# Gripping the W123 face of choline kinase with two helices

## The site and the starting design

W123 is the landmark of this site: a broad aromatic side chain on a helix of the target, with Y122 beside it and the positively charged K126 one turn further on. Next to this patch runs a greasy strip made of L88, A89, L92, F93, L96, L99 and L100, and beyond it the surface turns more polar at K85, Y86, Y24, H21 and N20. The target is a plant choline kinase, an enzyme that phosphorylates choline on the route to phosphatidylcholine; the chain modelled here may be only one domain of it.

Target sequence: MIDEENSSITFIDYEFASHNHIAYDLAYHFCEMEADYHSDNPHVIHYSKYPGLEERQRFIYIYLSSDGKKPSNIEVEQLVNVAEKYTLACHLFYGLWGLLWNAIRTADFDCKEYARQRLEQYWSKKITLLDSSSIISQNGICQ

The binder is a minibinder of 63 residues that lays two helices on this face. In helix 1, L9, R12 and L13 lie against W123, D16 and E19 form salt bridges with K126, V20 and L24 cover L88, A89, K85 and Y86, and D27 pairs with K85. In helix 2, A35 and I39 sit over the target's aromatic residues, while T42, L46, L47, L49, F50 and Y53 follow the greasy strip down to A103.

Starting design: SEAAELRALYERLSRDADEVVRGLAEDADPSGPEAVRRIRRTGRVLLRLFLAYIERLEREARQ

Predicted structure:
């Protein structure tokens, strides 16, 4: 039965249009800041354009303030951390997407190299997130 | 071969997808468990399609 596969393809399209996933929307935004699809090499990911911690905190503070309320420092920090974990998922999705489109389509966009870059970001960020979580959990005596 | 390399990548990414979903589920977020379920489902769909492509390459290589 292919209905679940079609349903799952529709789910992917829904994820791009959904606004009920705040952390995912933020992660998507931060990941897209690394790309310049209108450049001469639209597949190239500019790793240095990923916003640093202070920039992400400021963006999230403004985002949470849009309804006129001031978020607490704890709320901002929590959403920053959750958004980073959703960024990990975004890199994985972009990588898998590039692998699939490289297989299916002949296009000017270098999907294979795009996928390689995104998967490299995924594995690098995964190590950073796991090491930080593991270190914090096990090493409470950090000086 | 390309098919063999992609299959090894598939196996690695499949393990990684499970770890990502588990990590998201351990942290509370404003969207709650629904967001985690959607991410899990998306990952499963992409991986299933990727595996189907790999299996097609393996069949074609035998012809």
């Amino acid at each position: 039965m292919i209905d679940e596969e079609n349903s799952s393809i529709t789910f992917i399209d829904y994820e791009f249009a959904s606004h009920n996933h705040i952390a995912y929307d933020l992660a998507y935004h931060f990941c897209e800041m690394e790309a310049d699809y209108h450049s001469d090499n639209p597949h190239v990911i500019h790793y240095s354009k990923y916003p640093g911690l202070e920039e992400r905190q400021r963006f999230i503070y403004i985002y949470l303030s849009s309804d006129g309320k001031k978020p607490s420092n704890i709320e901002v920090e929590q959403l920053v951390n959750v958004a980073e974990k959703y960024t990990l998922a975004c890199h994985l999705f972009y990588g898998l997407w590039g692998l699939l489109w490289n297989a299916i389509r002949t296009a000017d966009f270098d999907c294979k190299e795009y996928a390689r870059q995104r998967l490299e970001q995924y594995w690098s960020k995964k190590i950073t997130l796991l090491d930080s979580s593991s270190i914090i959990s096990q090493n409470g005596i950090c000086q | 071969s390309e098919a063999a390399e992609l299959r090894a990548l598939y196996e690695r990414l499949s393990r990684d997808a499970d770890e990502v979903v588990r990590g998201l589920a351990e942290d509370a977020d404003p969207s709650g468990p629904e967001a985690v379920r959607r991410i899990r489902r998306t990952g499963r769909v992409l991986l299933r399609l990727f595996l189907a492509y790999i299996e097609r390459l393996e069949r074609e290589a035998r012809q």

Everything said here about structure and binding comes from computed predictions, not from measurements. Each variant is compared with the baseline, meaning the best-ranked design so far.

## The greasy strip and its two ends

The first variant carries L9E and L49S. In the baseline, L9 packs against the target's W123 and L49 against its L100, so both changes put a polar side chain where a greasy one was. The variant ranks far worse, and the baseline stays as it is. The model no longer places either residue reliably. A likely reason is that a charge and a small hydroxyl are poor partners for tryptophan and leucine, though the pair can't be separated.

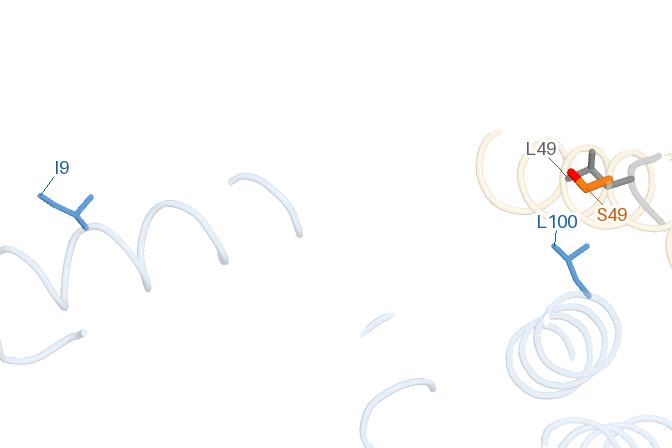
Close-up of L49S near the target's I9 and L100, with the old side chain in gray, the new one in orange and the target's residues in blue. Throughout, dashed lines are the polar contacts of just the one model drawn; only those that persist from model to model count as bonds in the text.

The next variant combines G23I with I39V. G23, late in helix 1, has no side chain and makes no steady contact with the target; I39 sits in helix 2 against Y24, Y86, A89 and F93. The calculation strongly favors this variant, which becomes the new baseline. I23 now covers the target's K85, L88 and L130, while V39 keeps all four of its neighbors despite being smaller. The new greasy contact at 23 probably accounts for much of the gain, but the changes came together, so this is an inference.

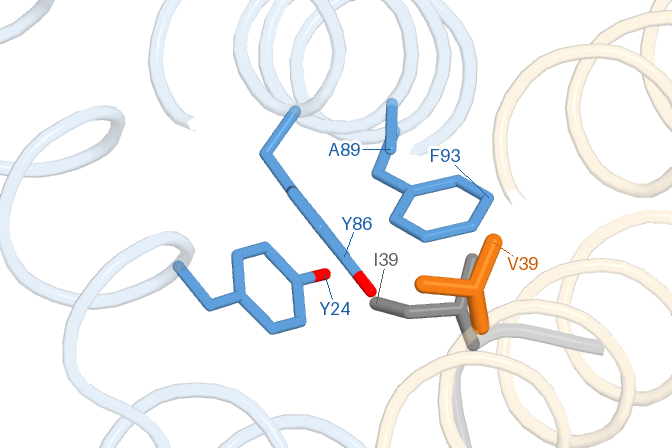
Close-up of I39V beside the target's Y24, Y86, A89 and F93.

F50L and R56E come next, both in helix 2. F50 lies on the target's L99, and R56 makes only a marginal contact with A103. The variant is predicted to be tolerated, ranking about level with the baseline, and is not carried forward. L50 reaches both L99 and L100, E56 touches nothing steadily, and V39 loses its contact with Y24. Leucine seems a fair substitute for phenylalanine against a leucine surface.

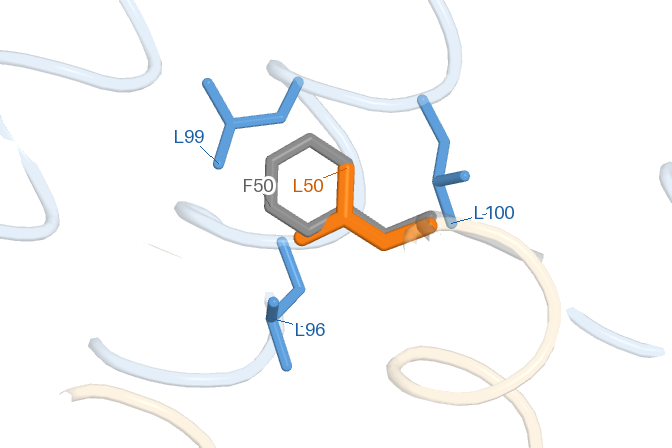
Close-up of F50L near the target's L96, L99 and L100.

Position 50 changes again in the variant E19K/F50R. In the baseline, E19 forms a salt bridge with the target's K126, and F50 still lies on L99. Together the changes are predicted to be severely damaging, and the baseline is kept. Neither new side chain has a trustworthy position in the model. K19 would bring a positive charge toward another one at K126, and R50 would place a charge among leucines; either could hurt, and the result doesn't say which matters more.

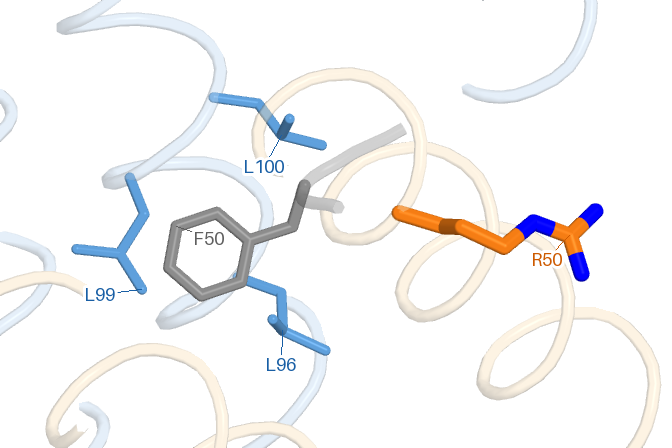
Close-up of F50R, laid onto the earlier design's pose, near the target's L96, L99 and L100.

## The H21 edge and the middle of the groove

R38A and R41L remove two positive charges from helix 2. R38 hovers near the target's E15, H21 and Y24 without a firm contact, whereas R41 makes a salt bridge with E15. The predicted affinity is essentially unchanged, so the baseline stands. A38 only grazes Y24, and L41 has no steady partner. The salt bridge to E15 appears to contribute little, perhaps because such pairs at an exposed edge are also well served by water.

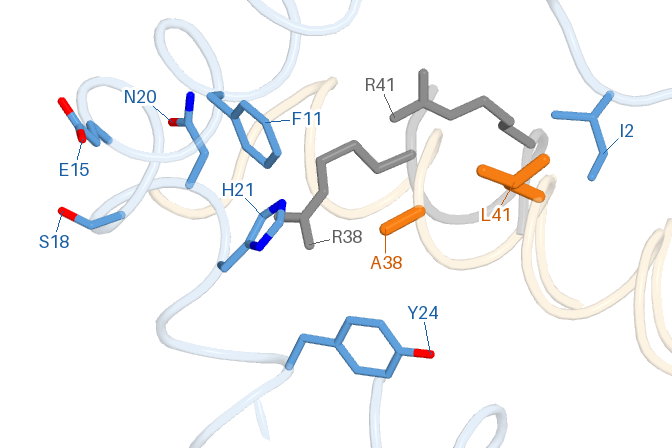
Close-up of R38A and R41L near the target's I2, F11, E15, S18, N20, H21 and Y24.

The variant V20I/T42Y enlarges one side chain on each helix. V20 rests on the target's A89 and Y122, and T42 on F93. The modelled interface deteriorates, and the variant is set aside. Yet the contact list grows: I20 reaches L88, A89, L92 and Y122, while Y42 touches I12, F16 and F93 and hydrogen-bonds to D13. The only listed loss is V39's contact with A89, so the contacts don't explain the result. Added bulk may cost more here than its extra contacts return.

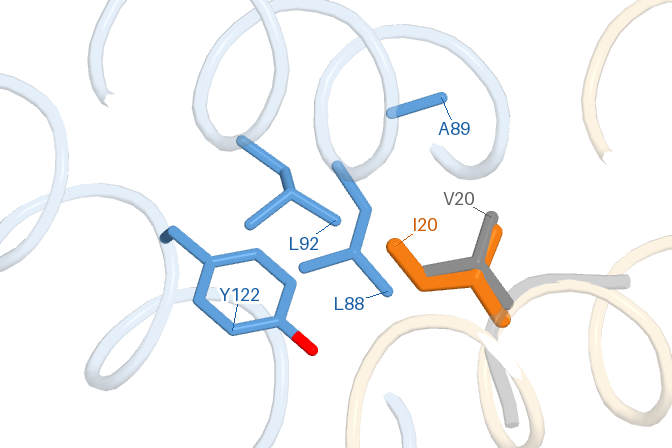
Close-up of V20I among the target's L88, A89, L92 and Y122.

L24I and Y53H are milder in size. L24, in helix 1, lies on the target's K85 and Y86; Y53, far along helix 2, lies on A103. The variant ranks on a par with the baseline, which is retained. Both new residues keep exactly the partners of the old ones, which fits the flat outcome.

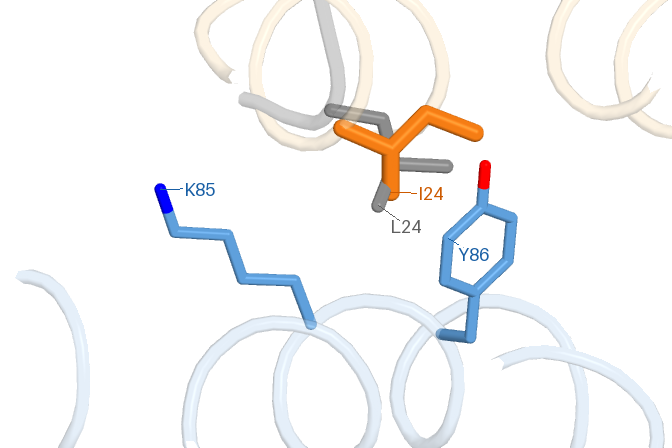
Close-up of L24I beside the target's K85 and Y86.

In L9I/T42I, two greasy or small side chains become isoleucine. L9 covers the target's L99 and W123, and T42 still sits on F93. This variant is disfavored by the calculation, and the baseline doesn't move. I9 now has only glancing contact with L119 and W123, while I42 packs against E15 and F93. The weakened hold at position 9 is a plausible cause, since isoleucine carries its bulk differently from leucine, but the change at 42 could share the blame.

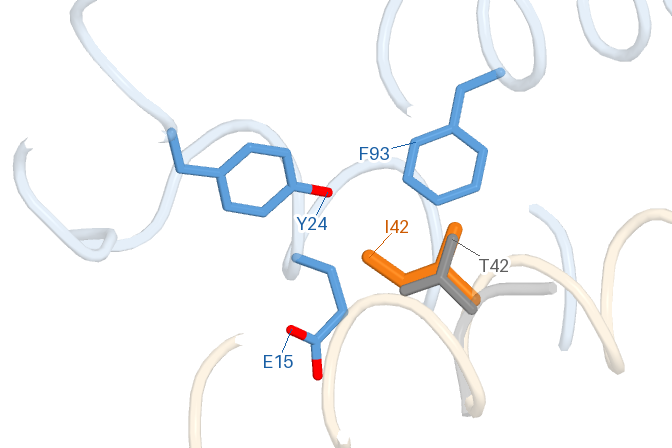
Close-up of T42I near the target's E15, Y24 and F93.

## Around K85

F50L returns, this time with L24V. L24 covers the target's K85 and Y86, and F50 covers L99. Predicted affinity increases, and this variant becomes the baseline. V24 holds both of its partners, and L50 again spans L99 and L100. Elsewhere, E26 gains a salt bridge with K85 and R38 a hydrogen bond to H21. The trimmer side chain at 24 may leave room for E26 to reach the lysine, but neither change has been isolated.

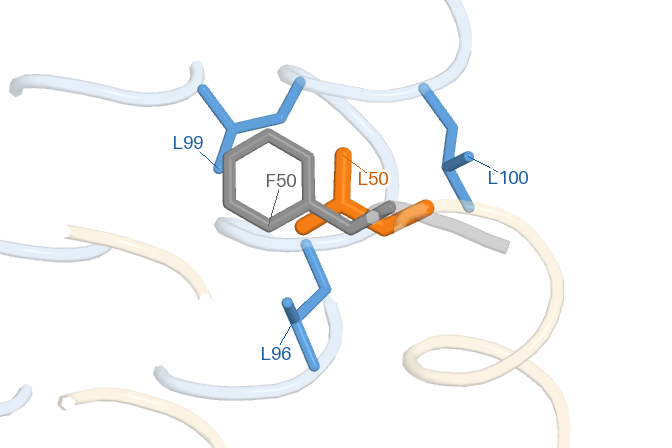
Close-up of F50L near the target's L96, L99 and L100.

I23W and G43M both add bulk. I23 packs against the target's K85 and L88, while G43, in the middle of helix 2, makes only a marginal approach to F93. The variant ranks worse, leaving the baseline in place. W23 does gain contacts, touching K85, L88 and L129 with a backbone hydrogen bond to K85, and M43 reaches A89, L92 and F93. In exchange, E26 loses its salt bridge with K85 and V39 its contact with A89. Larger side chains seem to be paid for with interactions nearby.

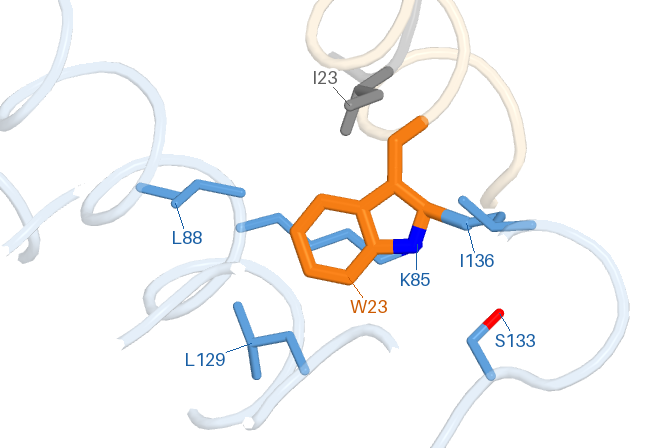
Close-up of I23W near the target's K85, L88, L129, S133 and I136.

V24Q/S31N alters the end of helix 1 and the loop after it. V24 lies on the target's K85 and Y86, and the side chain of S31 hydrogen-bonds to the backbone of A23. The outcome is a large drop in rank, so nothing is carried forward. Q24 hydrogen-bonds to the backbone of K85 and still touches Y86, and N31 packs against H21, but L13 loses L96, D16 its hydrogen bond to Y122 and E26 its salt bridge with K85. A polar side chain at 24 is probably a poor trade for a greasy one, though the loop change may contribute.

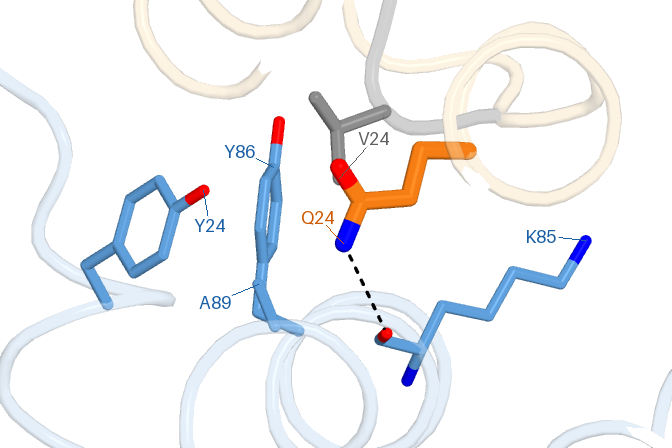
Close-up of V24Q among the target's Y24, K85, Y86 and A89.

The variant D16F/I23R swaps a charge for a ring and a greasy side chain for a charge. D16 packs against the target's Y122, hydrogen-bonds to it and forms a salt bridge with K126; I23 covers K85 and L88. The pair is predicted to be highly damaging, and the baseline holds. The model gives no dependable placement for either residue. Phenylalanine can't pair with K126, and R23 would set a positive charge close to K85.

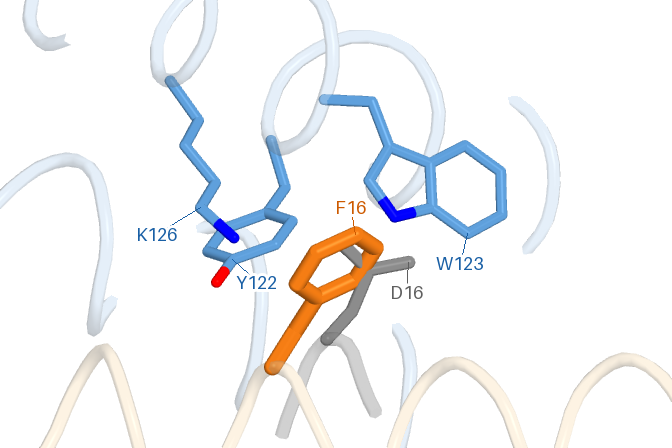
Close-up of D16F near the target's Y122, W123 and K126.

## The helix 2 seam and the loop by N20

V39F and G43V both widen helix 2 on its target-facing side. V39 lies on the target's Y86, A89 and F93, and G43 only brushes F93. The modelled interface deteriorates sharply, and the baseline remains. The whole binder shifts: F39 touches Y24 and A89, V43 touches L96, and D27, V45 and L46 pick up new neighbors, while E26 loses K85, A35 loses Y86 and R38 loses H21. The added bulk probably doesn't fit between this helix and the target in the original pose.

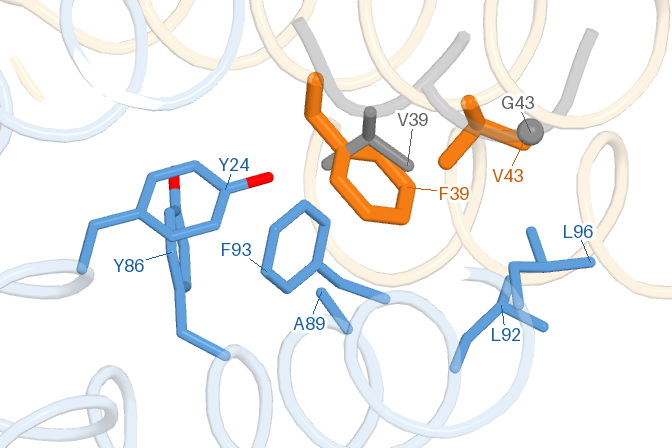
Close-up of V39F and G43V near the target's Y24, Y86, A89, L92, F93 and L96.

E19P and I23E come together in helix 1. E19 holds its salt bridge with the target's K126, and I23 lies on K85 and L88. Predicted affinity decreases greatly, so the baseline is unchanged. P19 has no steady partner, E23 just grazes L130, and the pose moves, with L13, D16 and V20 each losing a contact. Proline tends to disrupt a helix, which is reason enough for concern, and a negative charge at 23 gains no salt bridge with K85 in the model.

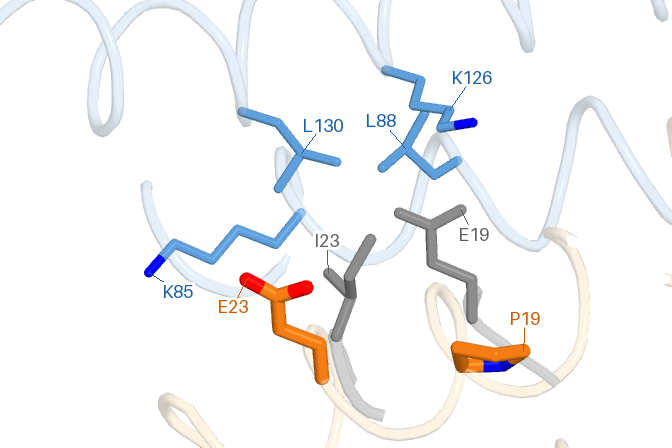
Close-up of I23E and E19P near the target's K85, L88, K126 and L130.

P33D/Y53I pairs a loop change with one in helix 2. P33 makes no steady contact with the target, and Y53 packs on A103. This variant is predicted to be advantageous and becomes the baseline. D33 now packs against N20 and hydrogen-bonds to it, I53 stays on A103, and D27 gains contact with V82. The new polar partner for N20 is the clearest difference, though Y53I could also help.

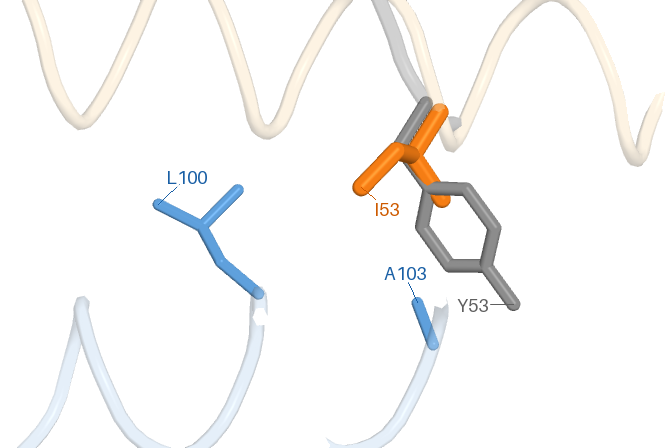
Close-up of Y53I near the target's L100 and A103.

## K85, Y24 and their neighbors

V24N/E26L reverses the chemistry of two nearby positions. V24 covers the target's K85 and Y86, and E26 forms a salt bridge with K85. The variant ranks worse, and the baseline is retained. N24 keeps only Y86, L26 finds no steady partner, and the salt bridge between E19 and K126 disappears as well. Losing both the greasy cover and the opposite charge at K85 is a reasonable explanation.

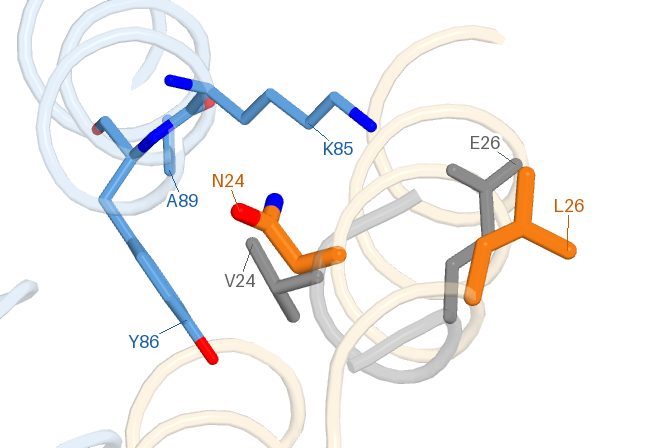
Close-up of V24N and E26L near the target's K85, Y86 and A89.

D29S and V39A both shorten a side chain. D29, in the loop, has no steady contact with the target; V39 packs on Y24, Y86, A89 and F93. The calculation strongly disfavors the pair, and the baseline stays. S29 is as idle as D29 was. A39 keeps F93 and gains a backbone hydrogen bond to Y24, but D33 and A35 both lose N20. Alanine is probably too small to fill the space among these aromatic residues.

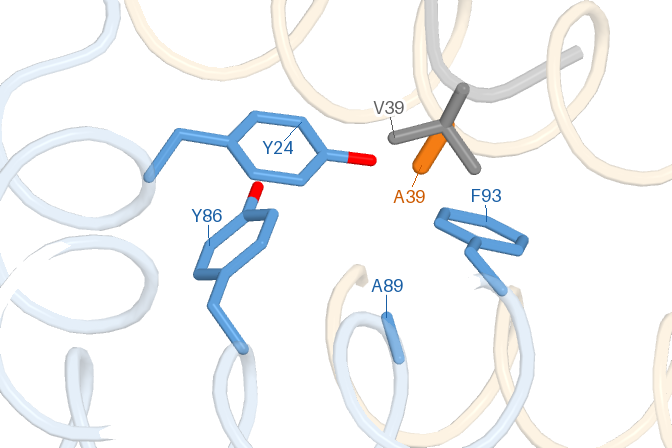
Close-up of V39A beside the target's Y24, Y86, A89 and F93.

E2D and I23V are both conservative. E2, near the start of helix 1, doesn't contact the target, and I23 packs on K85. The variant performs level with the baseline, which is not replaced. D2 remains without a partner, and V23 still covers K85, so a slightly shorter greasy side chain seems to serve equally well.

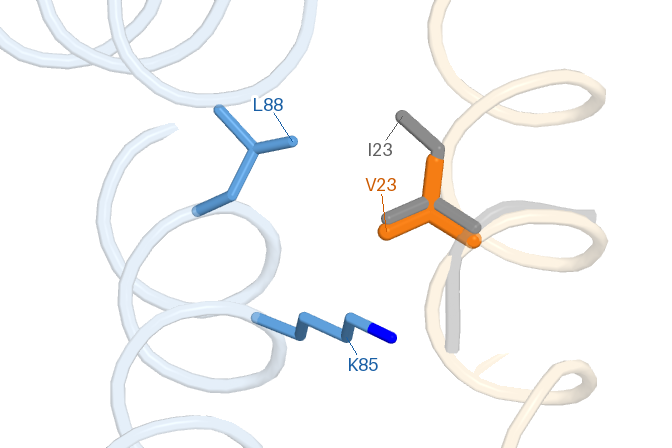
Close-up of I23V near the target's K85 and L88.

## The assembled interface

The best design overall is the baseline set by P33D/Y53I. It differs from the starting design by G23I, L24V, P33D, I39V, F50L and Y53I, and it ranks far better, with a confidently modelled interface.

Final design: SEAAELRALYERLSRDADEVVRIVAEDADPSGDEAVRRVRRTGRVLLRLLLAIIERLEREARQ

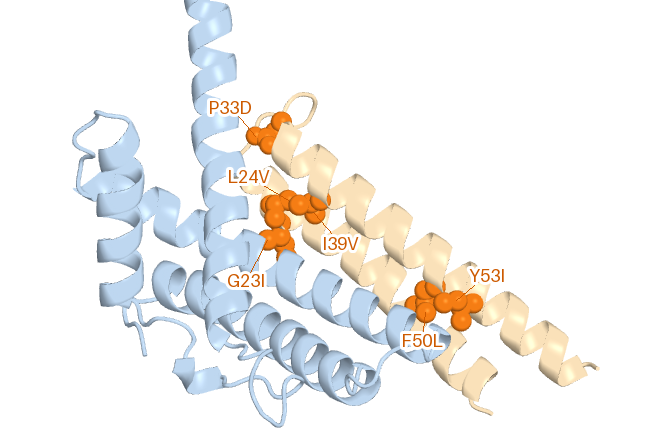
The whole final complex, with the target in pale blue, the binder in pale orange and the side chains that differ from the start as orange spheres.

## What this target wants from a binder

The predictions favor a greasy core with charges only where the target offers a partner. Along helix 2, position 39 is the most size-sensitive: valine suits the pocket of Y24, Y86, A89 and F93, while the variants with phenylalanine or alanine there both rank far worse. Position 50 accepts phenylalanine or leucine against L99 and L100, but the variant with arginine fails badly. Leucine is the safe choice at 49, and position 53 is relaxed, since tyrosine, histidine and isoleucine all rest on A103. Threonine at 42 and glycine at 43 are best left small, because every variant that enlarges them ranks worse, always alongside another change.

Along helix 1, position 23 wants a mid-sized greasy side chain. Isoleucine and valine rank alike, while variants with tryptophan, arginine or glutamate lose ground. Position 24 follows the same logic: leucine, isoleucine and valine all serve over K85 and Y86, but glutamine and asparagine appear only in variants that fall behind. Leucine at 9 looks preferable to isoleucine or glutamate near W123 and L99.

Negative charge belongs opposite the target's lysines: D16 and E19 toward K126, E26 and D27 toward K85. Changes at 16, 19 and 26 all coincide with losses, though each has a companion change. At the polar edge, an aspartate at 33 that can hydrogen-bond to N20 looks useful, whereas the salt bridge from R41 to E15 seems dispensable.

What to avoid, then, is polar or charged side chains over the leucines, positive charge near K85 or K126, proline within helix 1, and extra bulk where the helices already sit close to the target. More contacts don't guarantee a better prediction: several larger side chains gain neighbors here and still rank worse.